The target was an NAD-dependent epimerase/dehydratase family protein from Pseudomonas, with the sequence: MKAFVTGVTGYIGGSLAVALLKRGYEVRGLVRTNHHVKELGRLGVIPVLGSLFDTEIVAAHARDADLVVNAADADNAYVVSTLLDALKGTATKVLHVSGASVVGDRAGGAFSEHRWSEDAPPKPRLEKVGRVAIDHALQDAARGGVHSLVVCPTLVYGEGLGLGLRKQSIQIPLLQALARKHGVAVYAGLGENRTAHVHIQDLVSLCLLMIDKAAAGTFLYAENGEVAMKDLAQVLGYQMGFLAPAQSKSMAYLLKSCCFDDPQEAEYGLGSNIRVCADRARALGWVPKHSDLLAWLSH

The starting design was a 72-residue minibinder: SLELDIYKKVYELFEPAPKDTDKTLKIILKILDKIKKESEKTGSVSPERIKKAGATAKFILQYLASEYKKAQ

Structure prediction before any mutation:
Amino acid sequence: MKAFVTGVTGYIGGSLAVALLKRGYEVRGLVRTNHHVKELGRLGVIPVLGSLFDTEIVAAHARDADLVVNAADADNAYVVSTLLDALKGTATKVLHVSGASVVGDRAGGAFSEHRWSEDAPPKPRLEKVGRVAIDHALQDAARGGVHSLVVCPTLVYGEGLGLGLRKQSIQIPLLQALARKHGVAVYAGLGENRTAHVHIQDLVSLCLLMIDKAAAGTFLYAENGEVAMKDLAQVLGYQMGFLAPAQSKSMAYLLKSCCFDDPQEAEYGLGSNIRVCADRARALGWVPKHSDLLAWLSH
Amino acid sequence: SLELDIYKKVYELFEPAPKDTDKTLKIILKILDKIKKESEKTGSVSPERIKKAGATAKFILQYLASEYKKAQ
């Protein structure tokens, strides 16, 4: 069994690559530079030098694989177009990693009662229409005979499986950096906004289950619990050894102080409700082992 | 950003159910032509950005057309 993985040096992509190696896959990973070739070699991952925009390289490796894992960029429609064109008429499965900020409400720290299922998603906000459209294109490709699968993770936490690669999650280290900059953990407004979460090991187990059992065109959320952002900030500050309790800041203040690469992603990461129910994952037989982000942070 | 301008133009014309796919396509092509001309003039927009924007616009059109059919 051969797998081709984009985002192989990243947190989710690297964890999936390690899990696939353990399942006996020959794993090839797309990398832009030679920086990680030695580390990939120690893991047993075959490096493929190229970018997501190298159409012929991506298409050739996708057609040669039994499985494609696209974990590099949830907003890159071009690589998805390349993969869908290349995989027409093949039995190759493609697992695309999206992200649940597509349901975000930019509530500035206010609570929302809305919990979204896969059967009744919200209309996306304008800045999220592109990602939703990518997810839709993958789902629709099943009608054209592509075995496309979309996992939509929430706040992913836990130590990554990628041994010499990225082991740290994305969102928790950014919250830690923000807290370190202020000398205290911070949250947006009332901090009553809630985010769903999922442990990296449970996300990986879900992805493997999807590969084994999910019908072509399946889209599903990955979550096993949610937290209020004020509670997350409070536990994070305690874990970091800060004496003062977590502090409220306006979204305007936080956008100026944020350690996120994109200010709009900071908006969804700090001040939005991201409340989803992983109904399809559970119907597939998923049995997650981790449900308590705050306990994980405390130890 | 340029990708956000494309999304905004498409969304504003077809929310929630686009009625004129050819008009939407013309607007998307006009936006893409502007990007192409800017890139040729100044080198300020990379070919990769154009590729990403074009693919995004295509998928948004397909998504909006599908949402329109659901509303029927």

The site comprised two helical stretches of the target, Ala77 to Ser81 and Leu126 to Ala137, bordered by loop residues including Phe53, Asp73, Asn76 and Pro124. Binder helix 3 spanned both stretches, while helix 1 lay against the target's Leu126 to Gly130. Each step altered the best design so far, called the template. All structures and effects reported here are computed predictions, unverified by experiment.

## Step 1: K52E and Y63K

In binder helix 3, Lys52 touched target Phe53 and Asn76 and formed a salt bridge with Asp73. Binder Tyr63 rested on target Pro124, Val132, Ala133 and His136. The complex bearing K52E and Y63K was predicted to be far looser than the template's, and the swaps were dropped.

Glu52 kept target Phe53 but brought a like charge near Asp73, while Lys63 retained only target Val132 and His136. Charge repulsion, loss of the aromatic ring's broad packing, or both may have been responsible.

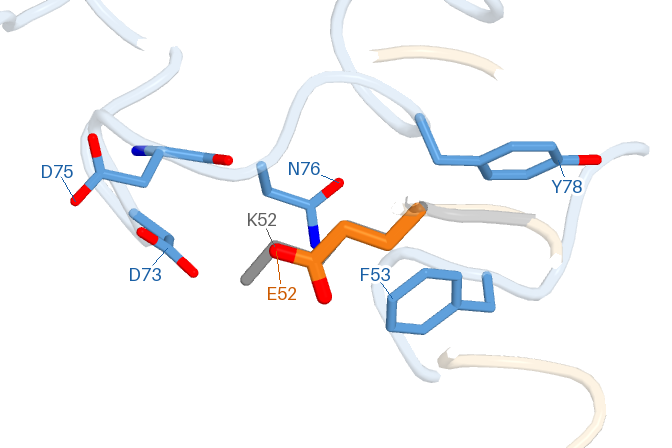
K52E, with the old side chain in gray, the new one in orange, and target Phe53, Asp73, Asp75, Asn76 and Tyr78 in blue. Here and below, any dashes link polar atoms that lie close in one sampled model; the text goes by what most predictions agree on, which may be fewer bonds.

## Step 2: Y7L and S66L

Binder Tyr7, in helix 1, lay against target Gly130, and binder Ser66, in helix 3, hydrogen-bonded to target His136. Given Y7L and S66L, the binder was expected to bind about as well, so the template stood.

Leu7 made no lasting contact, and Leu66 replaced the hydrogen bond with packing against the same histidine. Either the original contacts mattered little or the new packing offset their loss.

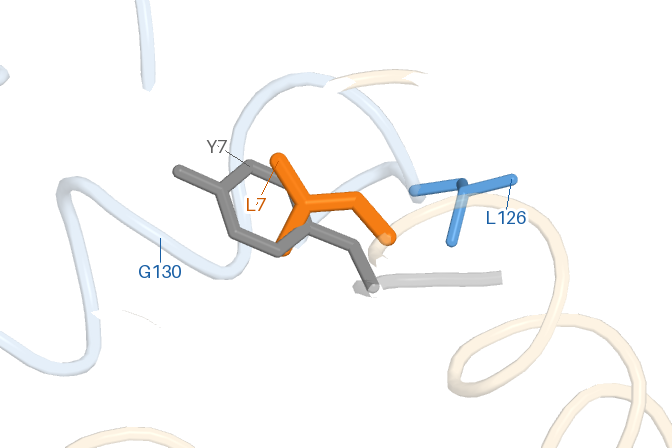
Y7L with target Leu126 and Gly130.

## Step 3: F59D and Y63F

Binder Phe59, in helix 3, sat between the two target helices, touching Ala77, Val80, Ser81, Ala133, Ile134 and Ala137. One turn along, binder Tyr63 covered the patch around target Val132. The computed verdict on F59D with Y63F was strongly destabilizing for binding, and neither was kept.

The variant could not be placed reliably on the target. Burying a carboxylate in a mostly nonpolar pocket is costly, which made F59D a likelier cause than the conservative Y63F, although the two were not separated.

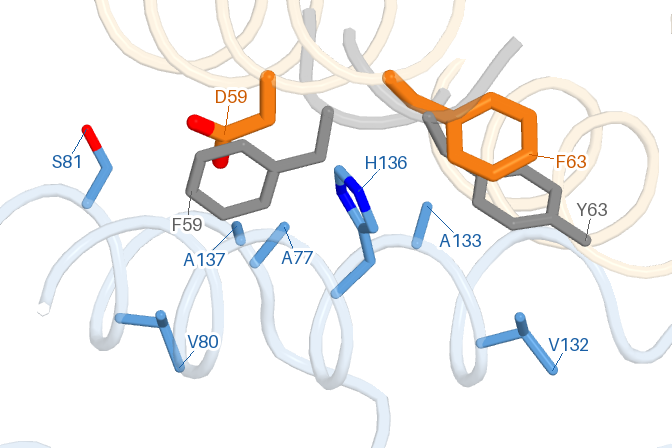
F59D and Y63F laid onto the template's pose, with target Ala77, Val80, Ser81, Val132, Ala133, His136 and Ala137.

## Step 4: E48N and K52D

Glu48 and Lys52, early in binder helix 3, both touched target Phe53, and the lysine also reached Asn76 and paired with Asp73. Here E48N and K52D kept predicted binding steady and were not adopted.

Both new residues still met Phe53. Asp52 lost the salt bridge but hydrogen-bonded to the backbone of target Ala77 and Tyr78, which may have compensated. An acid was thus tolerable at position 52, suggesting that charge reversal alone did not explain step 1.

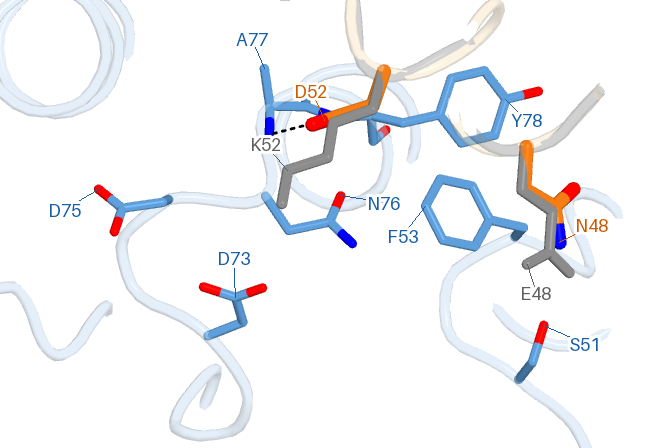
K52D and E48N with target residues including Phe53, Asp73, Asn76, Ala77 and Tyr78.

## Step 5: K8D and P16D

Binder Lys8, in helix 1, leaned on target Leu126, while Pro16, in a binder loop, grazed target Lys123. With K8D and P16D, the modelled complex was about as tight as before, and the template was retained.

Asp8 kept the Leu126 contact despite lying near the like charge of target Glu127, and Asp16 had no persistent partner. Any repulsion was apparently mild.

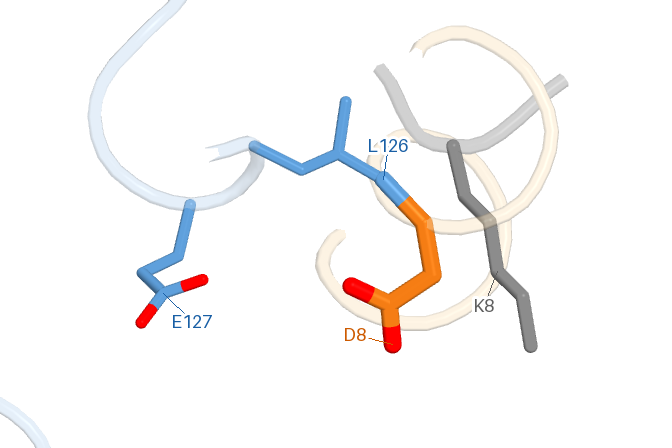
K8D with target Leu126 and Glu127.

## Step 6: Y11A and F59W

Binder Tyr11, in helix 1, covered target Leu126 and Val129, and binder Phe59 filled the pocket between the target helices. A binder given Y11A and F59W was predicted to bind much as the template did, and did not replace it.

Ala11 no longer reached the target. Trp59 contacted target Ala77, Ser81, Leu84, Ala133 and Ala137, with hydrogen bonds to Ser81 and the Ala77 backbone. The pocket seemed to accept a larger ring, though a gain there could have masked a loss at position 11.

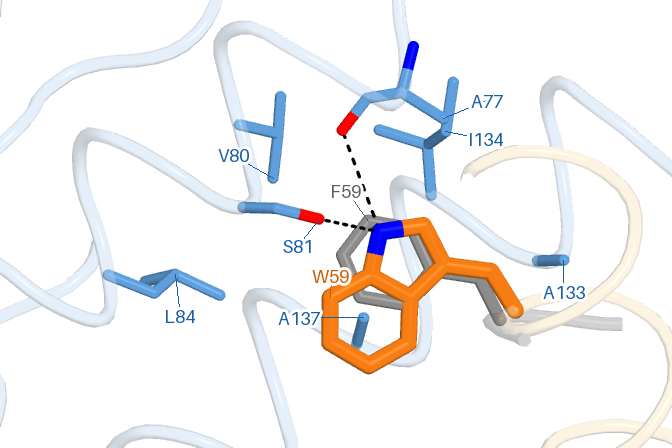
F59W with target Ala77, Val80, Ser81, Leu84, Ala133, Ile134 and Ala137.

## Step 7: L4P and A55L

Binder Leu4, in helix 1, touched target Glu127, and binder Ala55, in helix 3, touched target Ala77 and Tyr78. The predicted verdict on L4P with A55L was neutral for binding, leaving the template unchanged.

Pro4 lost steady contact, while Leu55 met target Ala77 and Ser81. Nearby, binder Lys52 gained target Tyr78 but gave up its salt bridge, and binder Lys51 left target Phe53. These gains and losses may have roughly cancelled.

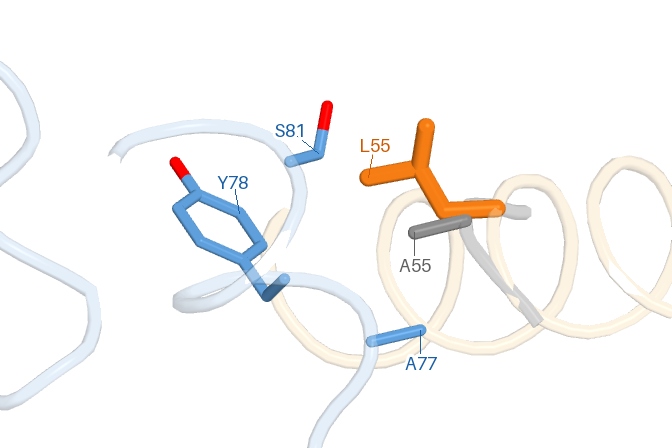
A55L with target Ala77, Tyr78 and Ser81.

## Step 8: Y11F and I60E

Binder Tyr11 lay on target Leu126 and Val129, and binder Ile60, in helix 3, on target Val129, Gly130 and Ala133. Here Y11F and I60E left computed binding about level and were set aside.

Phe11 held no regular contact. Glu60 still touched target Val129 and Gly130 and hydrogen-bonded to the glycine's backbone, which perhaps offset the cost of a charge on this nonpolar surface.

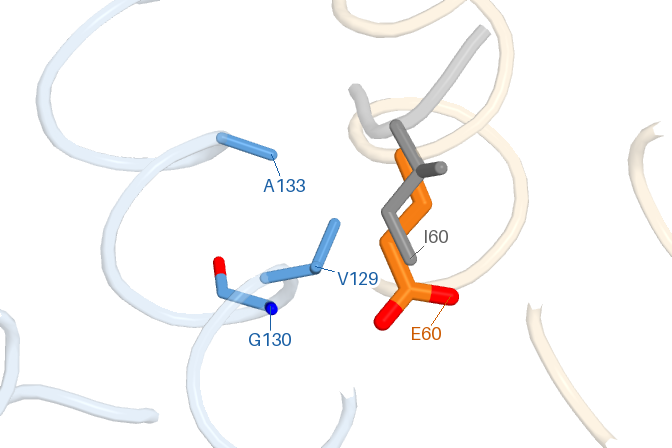
I60E with target Val129, Gly130 and Ala133.

## Step 9: L4R and A55E

Binder Leu4 rested against target Glu127, and binder Ala55 against target Ala77 and Tyr78. The complex bearing L4R and A55E was predicted to be far tighter, and this variant became the template.

Arg4 formed a salt bridge with target Glu127 and touched Leu126. Glu55 kept the alanine's partners and extended to target Ser81, forming a hydrogen bond that leucine's side chain could not have made in step 7. Binder Tyr7 also gained target Leu126 and Val129, and binder Thr56 gained target Gly130. The new polar pairings and wider packing plausibly explained the gain, but neither swap was tested alone.

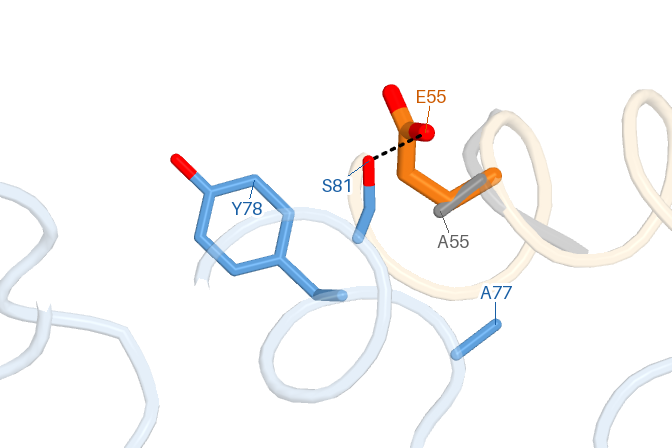
A55E with target Ala77, Tyr78 and Ser81.

## Step 10: R4D and Y68H

Binder Arg4 engaged target Leu126 and Glu127, whereas Tyr68, late in binder helix 3, had no stable contact. Given R4D and Y68H, the binder was expected to bind far worse, and both were discarded.

Neither new residue held on to the target, and binder Tyr7 lost target Leu126 and Gly130. Since Pro4 had lost contact without an evident penalty, repulsion from target Glu127 may have added to the damage by displacing helix 1. An effect of His68 could not be excluded.

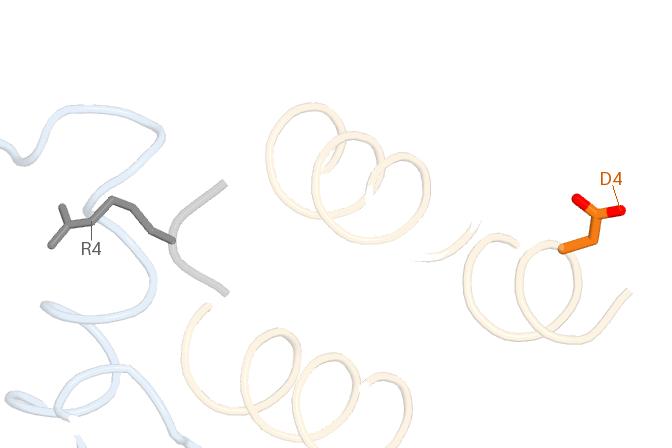
R4D, with the old binder laid onto the new pose and no target residue close enough to draw.

## Step 11: E55R and F59E

Binder Glu55 touched target Ala77 and Tyr78 and hydrogen-bonded to Ser81, beside the pocket occupied by binder Phe59. The modelled verdict on E55R with F59E was strongly destabilizing for binding, so the template stayed.

No dependable bound arrangement emerged. As in step 3, an acid had replaced the ring in a nonpolar pocket, which was the likely problem, though the charge reversal at position 55 may have contributed.

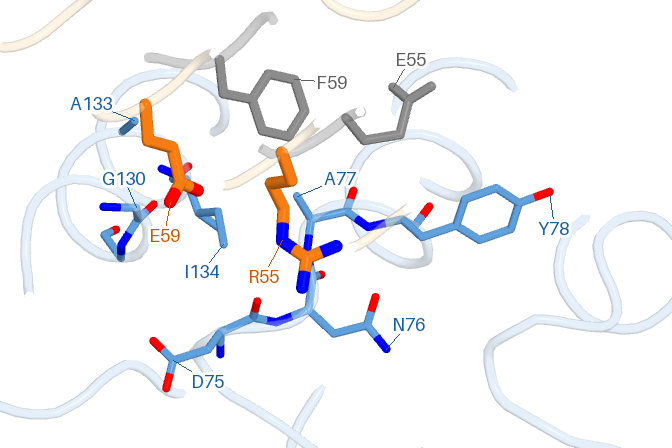
F59E and E55R laid onto the template's pose, with target residues including Asn76, Ala77, Tyr78, Gly130, Ala133 and Ile134.

## Step 12: R4L and G54K

Binder Arg4 touched target Leu126 and paired with Glu127, while Gly54, in binder helix 3, had no consistent partner. Here R4L and G54K raised predicted binding, and both were carried into the template.

The restored Leu4 lay against target Leu126 and Glu127, so the salt bridge appeared dispensable. Lys54 made no steady contact, but binder Lys51 regained target Phe53, and binder Lys58 lost a hydrogen bond to target Ser81. These contacts did not clearly explain the gain, although replacing a flexible glycine may have steadied helix 3.

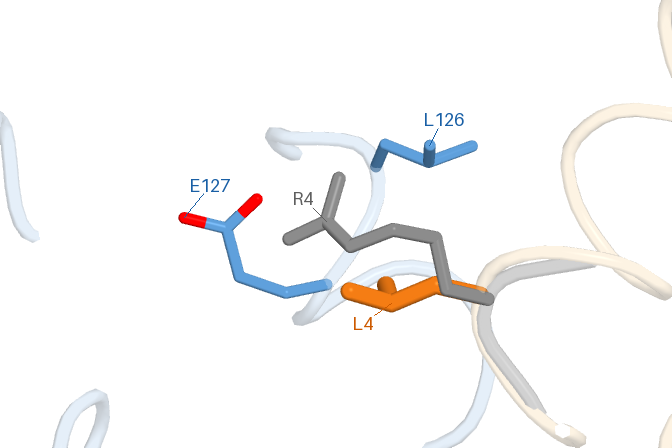
R4L with target Leu126 and Glu127.

## Step 13: K52L and F59L

Binder Lys52 contacted target Phe53, Asn76 and Asp73, and binder Phe59 bridged the target helices. With K52L and F59L, the complex was predicted to be looser, and the swaps were rejected.

Leu52 touched target Phe53, Asn76 and Ala77 without a salt bridge, while Leu59 fell short of target Val80 and Ser81. Binder Lys51, Glu55 and Thr56 also lost packing, though binder Lys8 regained target Leu126. Because loss of the salt bridge had been tolerated in steps 4 and 7, an underfilled pocket seemed the likelier cause.

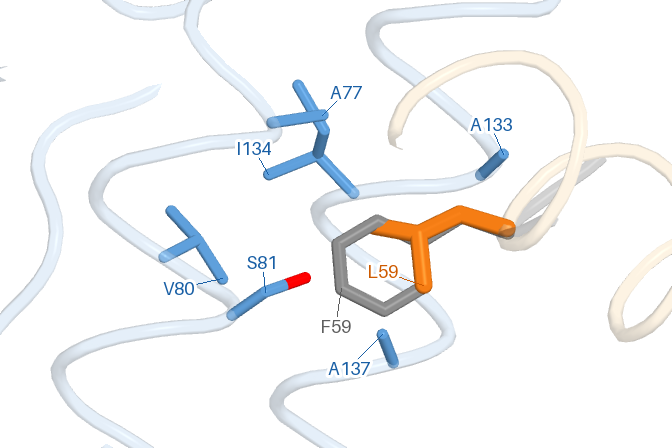
F59L with target Ala77, Val80, Ser81, Ala133, Ile134 and Ala137.

## Step 14: K51V and K58T

In binder helix 3, Lys51 lay along target Phe53 and Tyr78, and Lys58 only brushed target Ser81. Given K51V and K58T, the binder was expected to bind worse, and the template was kept.

Val51 retained both aromatic partners, and Thr58 made no lasting contact, so the contacts explained little. Both new side chains are beta-branched and suit a helix less well than lysine, which may have weakened helix 3.

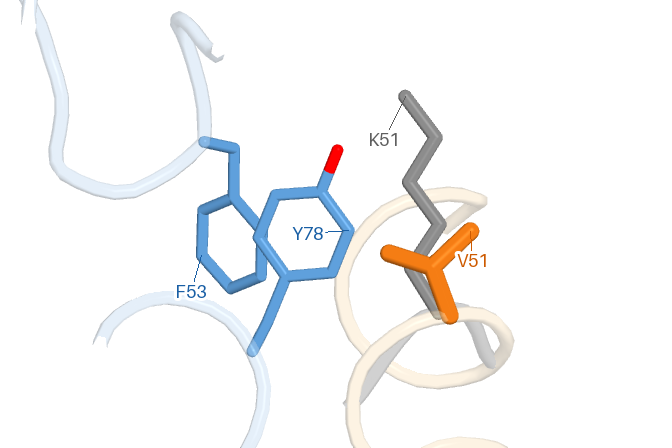
K51V with target Phe53 and Tyr78.

## Final design and target preferences

The best design came from step 12: SLELDIYKKVYELFEPAPKDTDKTLKIILKILDKIKKESEKTGSVSPERIKKAKETAKFILQYLASEYKKAQ

It differed from the start only by G54K and A55E and was predicted to bind far better, with a confidently modelled interface. Glu55 was common to both improved templates, although its effect was never isolated.

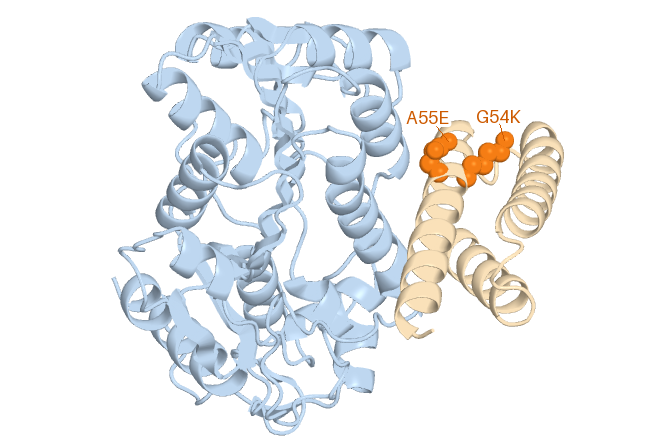
The final complex, with the target in pale blue, the binder in pale orange, and the G54K and A55E side chains as orange spheres.

The predictions favored an interface built on binder helix 3, with a large aromatic residue at position 59 between the target helices. Phenylalanine served, and tryptophan was tolerated. They also favored glutamate at 55 within reach of target Ser81, tyrosine retained at 63 over target Val132 and His136, and helix-friendly lysines at 51, 54 and 58. On helix 1, leucine or arginine at position 4 suited target Leu126 and Glu127. Binder positions 7, 8, 11, 48, 52, 60 and 66 each accepted at least one alternative.

The changes to avoid, all inferred from paired swaps, were chiefly acids at positions 59 and 4, and K52E combined with Y63K. A smaller side chain at 59 and beta-branched residues at 51 and 58 also accompanied weaker predicted binding.